Single-residue variants of a minibinder against a bacterial Rieske domain-containing protein

The target is a bacterial Rieske domain-containing protein.

Target sequence: MVTEMVEEYTKICAEADISEGEVRTFDINGRPIAVAKYEGNIYAVDDICTHDGGDLGEGDVIKGQIQCPRHGARFDLKTGEVTRMPAVFAIETHEVKIVAGEVYVAVPA

Starting binder sequence: NEPTPEETEIYRRLARELNRAYREASGRHQRRILRLLEVFMYYFTRAVQRGDYARALRLYRLFLRAIQ

A model of the two together, with the target as the first chain:
């Protein structure tokens, strides 16, 4: 028997408000979330670098990765997996949907 | 200086191994992993900052052995 979790979506901004390659930070259900646009797609990940707690929203988008500004750890925006040292633990990713030009992100309450 | 493509691929494989091991570990084992991680991360981060990626990967392999 499978119990399904209904994820709560939060509207954060218009899709057009996020420029290509831009990262913005939102507080969603008490969690800081970094939201990035890369090649026209919107990705949402935890804002906190697993290496040392640095703010990923202060970093850069590089070839589908988000780079922490403190020591240059990188994470894949699609999967959250580490892609560049020195981080060693993945970050969590969050589901995104676009409805009528508005961005919604699913973050558990 | 940057790690080579080969060094990057090794790093990514070791990271997947660690993340799987942590995820599958009991709470007691997870706490042990985190204790050992503190020491490992100190030396690992310094090696990465110096661009000594061969040493960084050697330290990572030793860490993975230590947490088994």
């Amino acid at each position: 028997m499978v119990t399904e979790m209904v994820e709560e979506y939060t509207k954060i901004c218009a899709e057009a408000d996020i420029s290509e390659g831009e990262v913005r930070t939102f507080d969603i259900n008490g969690r800081p979330i970094a939201v990035a646009k890369y090649e026209g797609n919107i990705y949402a990940v935890d804002d906190i670098c697993t290496h040392d707690g640095g703010d990923l929203g202060e970093g850069d988008v590089i070839k589908g990765q988000i780079q922490c500004p403190r020591h240059g750890a990188r994470f894949d925006l699609k999967t959250g997996e580490v892609t560049r040292m020195p981080a060693v633990f993945a970050i969590e990713t969050h589901e995104v949907k676009i409805v009528a030009g508005e961005v919604y992100v699913a973050v558990p309450a | 200086n940057e790690p080579t493509p080969e060094e990057t691929e090794i790093y990514r494989r070791l990271a997947r191994e660690l993340n799987r091991a942590y995820r599958e570990a009991s709470g007691r084992h997870q706490r042990r992993i985190l204790r050992l991680l503190e020491v490992f991360m100190y030396y690992f981060t310094r090696a990465v900052q110096r661009g000594d990626y061969a040493r960084a990967l050697r330290l990572y392999r030793l860490f993975l052995r230590a947490i088994q």

Every statement about binding rests on a prediction of the interface, so structures and outcomes alike are computed rather than measured.

The first mutant carries N19->Q in helix 1 of the binder, where N19 hydrogen-bonds to the backbone of target V88 and A90 and rests against F89. The predicted outcome is a large loss of affinity. The mutant cannot be placed on the target with confidence. Glutamine keeps the amide but adds a methylene, which probably carries it past its backbone partners. The starting design remains the running best.

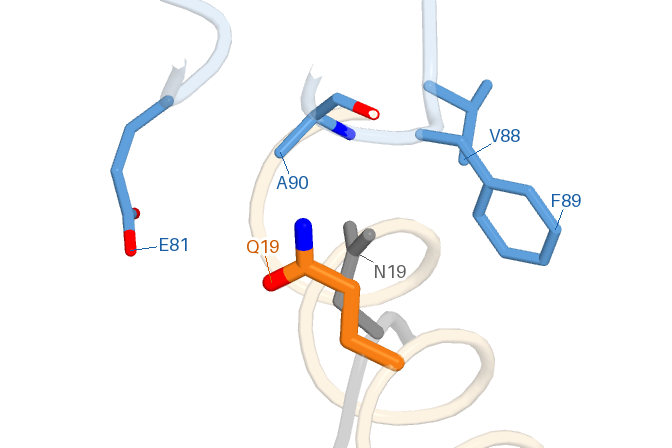
N19->Q beside target E81, V88, F89 and A90, with the old side chain gray, the new one orange and target residues blue. Dashes in these pictures mark polar contacts in a single prediction; the text follows the consensus of the predictions, so the two can differ.

In helix 2, V48->M replaces a valine that lies against target M85 and P86. Set against the running best, this mutant is predicted to be a far weaker binder. No reliable binding arrangement emerges. A compact, branched side chain may fit this spot in a way that the longer methionine cannot.

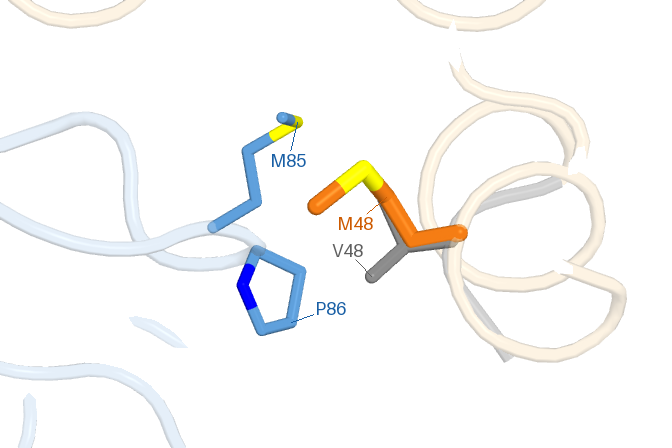
V48->M laid onto the earlier design's pose, with target M85 and P86.

P3->L alters the binder's N-terminal loop, where P3 touches target M85. The mutant's modelled engagement with the target fades sharply. Its position on the target is uncertain, so no contacts can be assigned. Because leucine is also nonpolar, the loss may reflect proline's ability to restrain the loop.

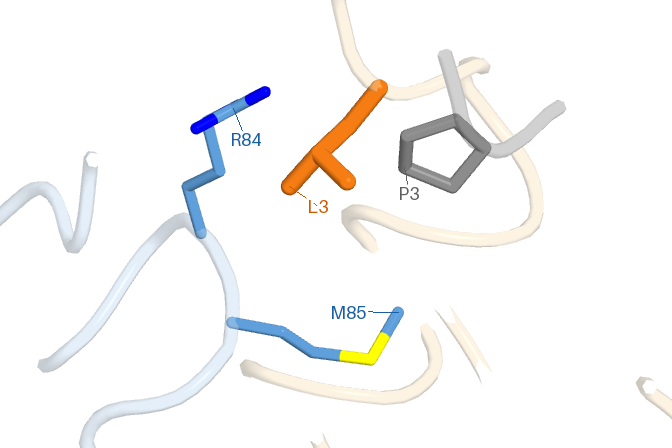
P3->L laid onto the earlier design's pose, with target R84 and M85.

L37->Y puts an aromatic ring in helix 2, in place of a leucine that contacts target F89. The replacement improves predicted affinity for the target. Y37 reaches both V88 and F89 of the target, and binder F40 gains contact with V88, so broader coverage of this nonpolar pair may contribute. The mutant becomes the running best.

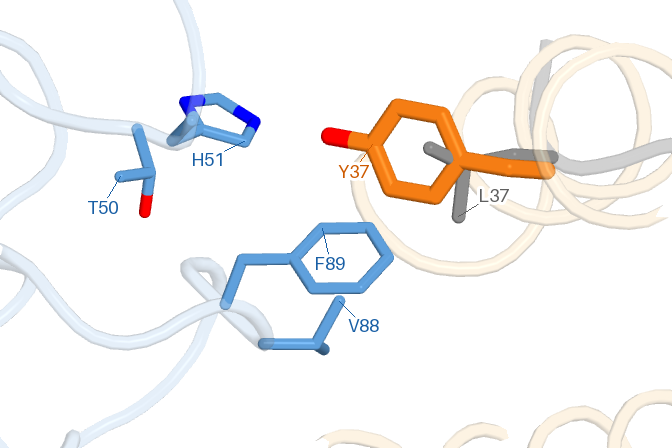
L37->Y with target T50, H51, V88 and F89.

Y37->A trims that same tyrosine, which spans target V88 and F89, to a methyl group. Grafting it onto the running best improves the modelled grip on the target. A37 touches only F89, which binder M41 now reaches as well. The small residue may give its neighbor room to pack, although size alone cannot explain why both tyrosine and alanine outperform leucine. A37 is carried forward.

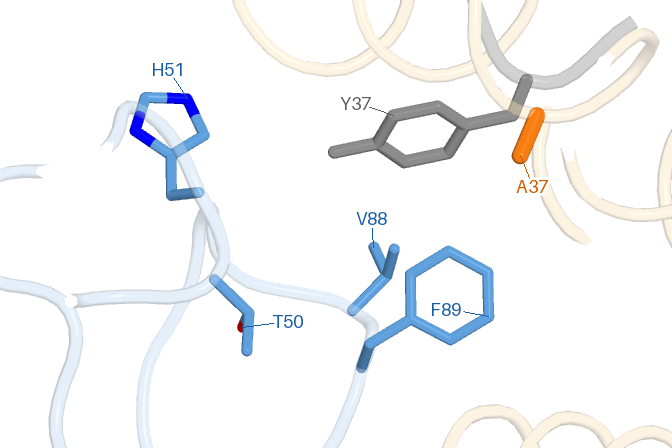
Y37->A with target T50, H51, V88 and F89.

T8->Q changes a helix 1 threonine that only grazes target T83. The predicted outcome is a loss of affinity. Q8 makes no lasting contact with the target, while binder P3 picks up contact with target M85. These small differences do not explain the result, and T8 is kept.

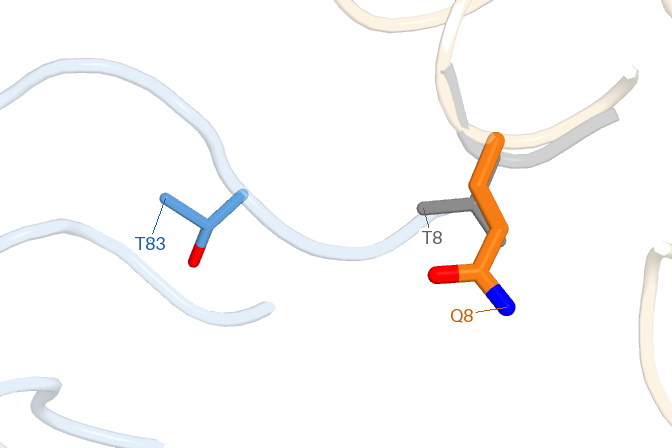
T8->Q with target T83.

In helix 3, Y60->F removes the hydroxyl from a ring that sits against target V88. Compared with the running best, the mutant is computed to be a stronger binder. F60 keeps the same partner, so the contacts offer no direct explanation. One possibility is that a plain phenyl ring is easier to bury beside valine than one bearing a polar group. The running best now holds A37 and F60.

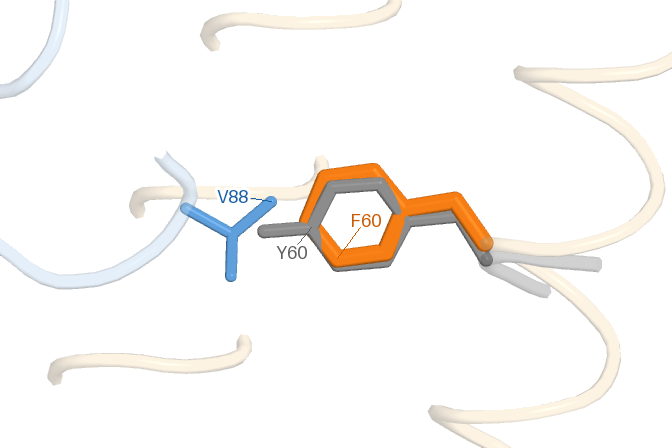
Y60->F with target V88.

A37->Y returns tyrosine to the helix 2 site where alanine touches target F89, this time with binder F60 present. Engagement with the target is expected to remain about steady. Y37 again covers target V88 and F89, while binder M41 loses F89. The two packing arrangements may roughly offset each other, and alanine's earlier advantage may depend on the residue at binder position 60. A37 stays.

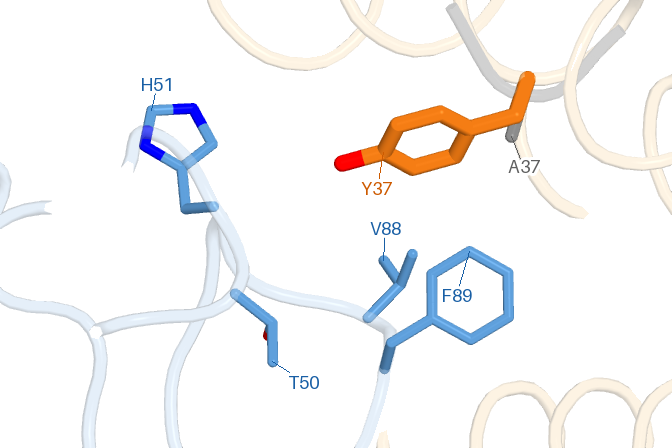
A37->Y with target T50, H51, V88 and F89.

Q49->M replaces a helix 2 glutamine that hydrogen-bonds to target H71. The replacement leaves predicted affinity essentially as it is. M49 gives up the hydrogen bond and instead lies against target H71 and P86, which suggests an even exchange of polar contact for nonpolar packing. The running best keeps Q49.

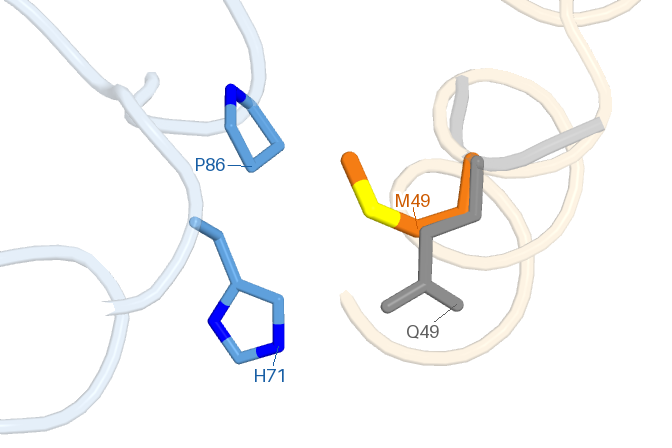
Q49->M with target H71 and P86.

E7->Q neutralizes a helix 1 glutamate that brushes target M85. Introducing it into the running best leaves the modelled grip about the same. Q7 has the same marginal contact with M85, so the negative charge appears to contribute little. The replacement is not carried forward.

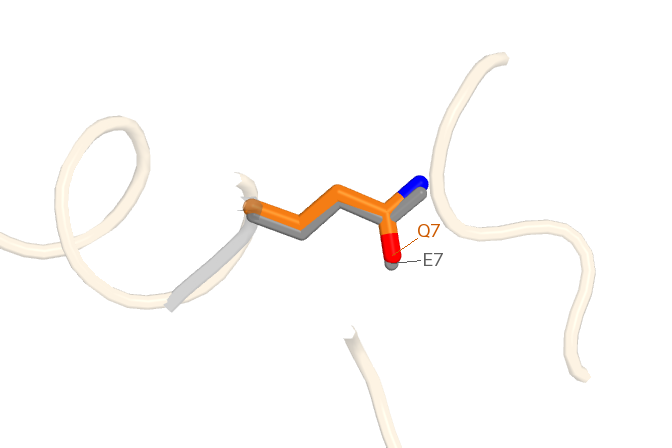
E7->Q, with no target residue close enough to be drawn.

A15->L enlarges a helix 1 alanine that lightly touches target V82 and V88. The predicted outcome is a large drop in affinity. L15 packs against both valines, but binder Y11 loses its contacts with target V82 and T83 and its hydrogen bond to the R84 backbone. Leucine, one helical turn from Y11, probably crowds the tyrosine out of position. A15 is retained.

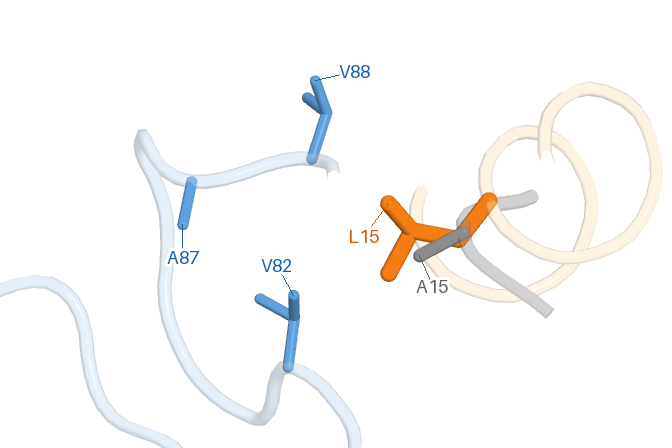
A15->L with target V82, A87 and V88.

M41->R introduces a charge in helix 2, where methionine contacts target H51, V88 and F89. Set against the running best, the mutant is predicted to be a roughly equivalent binder. R41 lies against H51 and hydrogen-bonds to its backbone, but no longer packs with V88 or F89. The new bond plausibly compensates for the lost nonpolar contact. M41 stays in place.

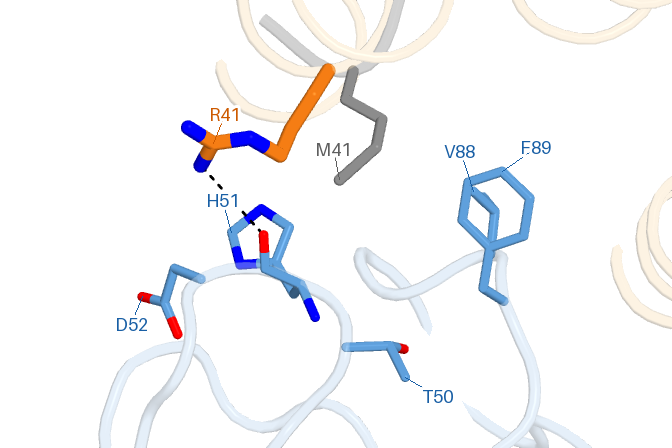
M41->R with target T50, H51, D52, V88 and F89.

A15->V places a branched side chain at the helix 1 site where alanine skims target V82 and V88. Predicted engagement with the target falls steeply. V15 contacts target V82, and binder Y11 again loses its packing with V82 and T83. Together with the leucine mutant, this suggests that even modest added bulk here interferes with Y11. The running best is unchanged.

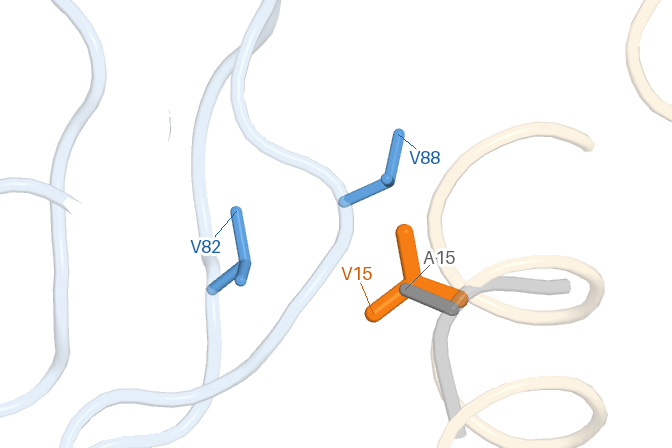
A15->V with target V82 and V88.

E7->Y puts a ring in place of the helix 1 glutamate at the fringe of target M85. The replacement greatly weakens predicted affinity. Y7 finds no stable partner, the binder shifts on the target, and contacts are lost between binder Y11 and target T83 and between binder V48 and target P86. Since glutamine is tolerated here, the bulky ring is a likelier cause than the missing charge. E7 is kept.

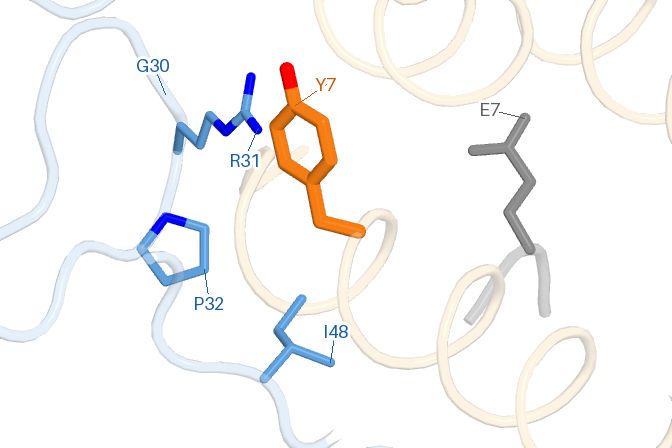
E7->Y, with the old binder laid onto the new pose, and target G30, R31, P32 and I48.

Y11->W replaces the helix 1 tyrosine that lies along target V82, T83, R84 and M85 and hydrogen-bonds to the backbone of R84, M85 and A87. Grafting it onto the running best greatly loosens the modelled grip. W11 packs along the same stretch but keeps only the A87 hydrogen bond, and binder R12 loses its packing with target T83. Aromatic surface alone seems insufficient without tyrosine's hydrogen-bonding geometry. Y11 stays.

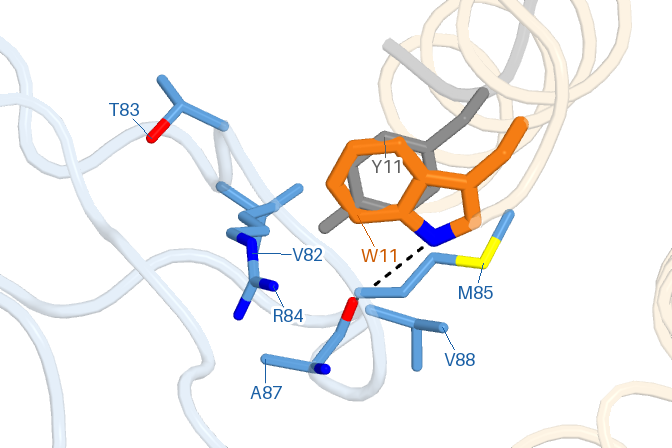
Y11->W with target V82, T83, R84, M85, A87 and V88.

Y11->M exchanges the same tyrosine, with its packing and backbone bonds along the target loop from V82 to A87, for a flexible nonpolar chain. The predicted outcome is a large loss of affinity. M11 touches only target M85, which binder P3 also comes to contact. Methionine apparently supplies neither the ring's broad surface nor its hydrogen bonds, and the mutant is set aside.

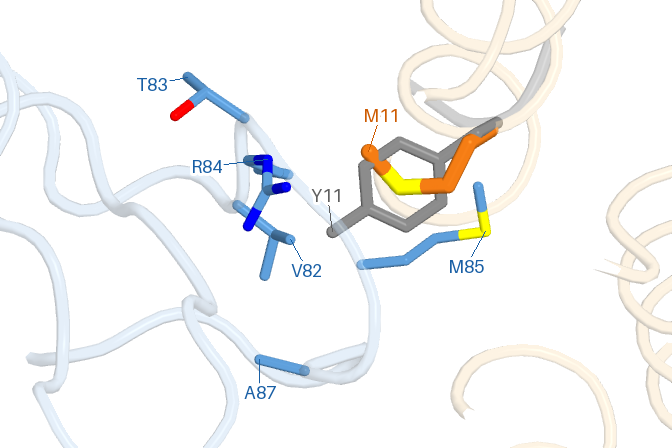
Y11->M with target V82, T83, R84, M85 and A87.

Y11->V substitutes a short, branched residue for the tyrosine bound along that target loop. Relative to the running best, the mutant is predicted to be a weaker binder. V11 contacts only target M85, and binder R12 loses its hydrogen bond to the target T83 backbone. Binder P3 and A15 gain contact with target M85 and V82, respectively. The added A15 packing may be why the loss is milder than with tryptophan or methionine. Y11 is retained.

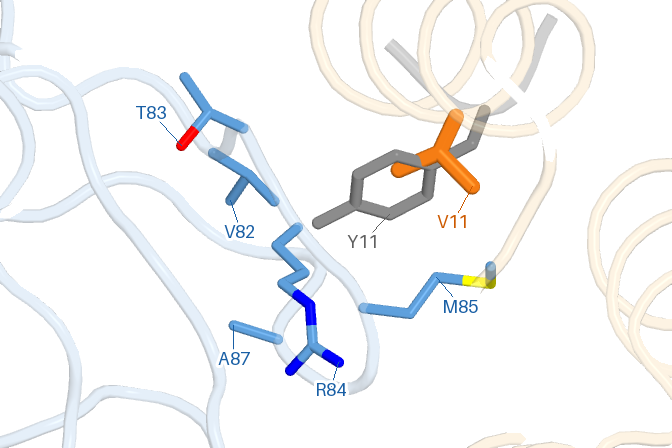
Y11->V with target V82, T83, R84, M85 and A87.

The best design overall is the L37->A/Y60->F mutant. It is predicted to bind far better than the starting design, and its interface is modelled with confidence.

Final binder sequence: NEPTPEETEIYRRLARELNRAYREASGRHQRRILRLAEVFMYYFTRAVQRGDYARALRLFRLFLRAIQ

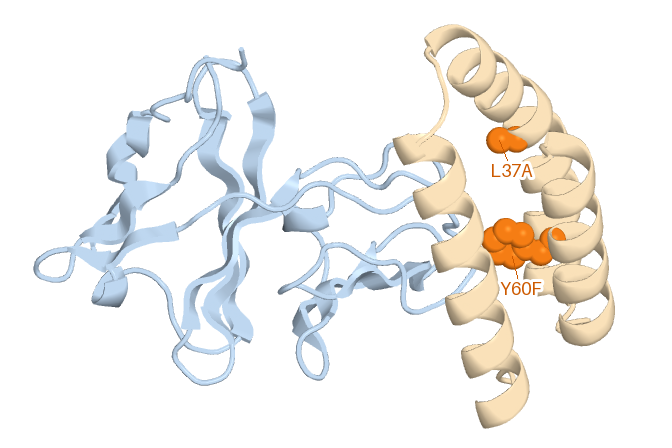
The final complex, with the target pale blue, the binder pale orange and the side chains of L37->A/Y60->F as orange spheres.

The predictions favor a binder that hydrogen-bonds to the backbone of the target loop from V82 to A90 while covering its nonpolar side chains. In helix 1 of the binder, they favor tyrosine at position 11 for the backbone of target R84, M85 and A87, and asparagine at position 19 for that of V88 and A90. Alanine is preferred at position 15, probably because it leaves room for Y11. Compact V48, against target M85 and P86, and P3 in the binder's N-terminal loop are each strongly preferred to the one alternative tried.

Around target V88 and F89, the predictions favor largely nonpolar packing, with phenylalanine over tyrosine at binder position 60 and alanine or tyrosine over leucine at position 37. Binder positions 41 and 49, which face target H51 and H71, are more permissive, accepting methionine or a hydrogen-bonding residue (arginine at 41, glutamine at 49). The binder changes to avoid, by these predictions, are added bulk at position 15, longer side chains at 19 and 48, leucine at 3, tyrosine at 7, glutamine at 8, and replacements at 11 that give up the tyrosine's bonds to the target backbone.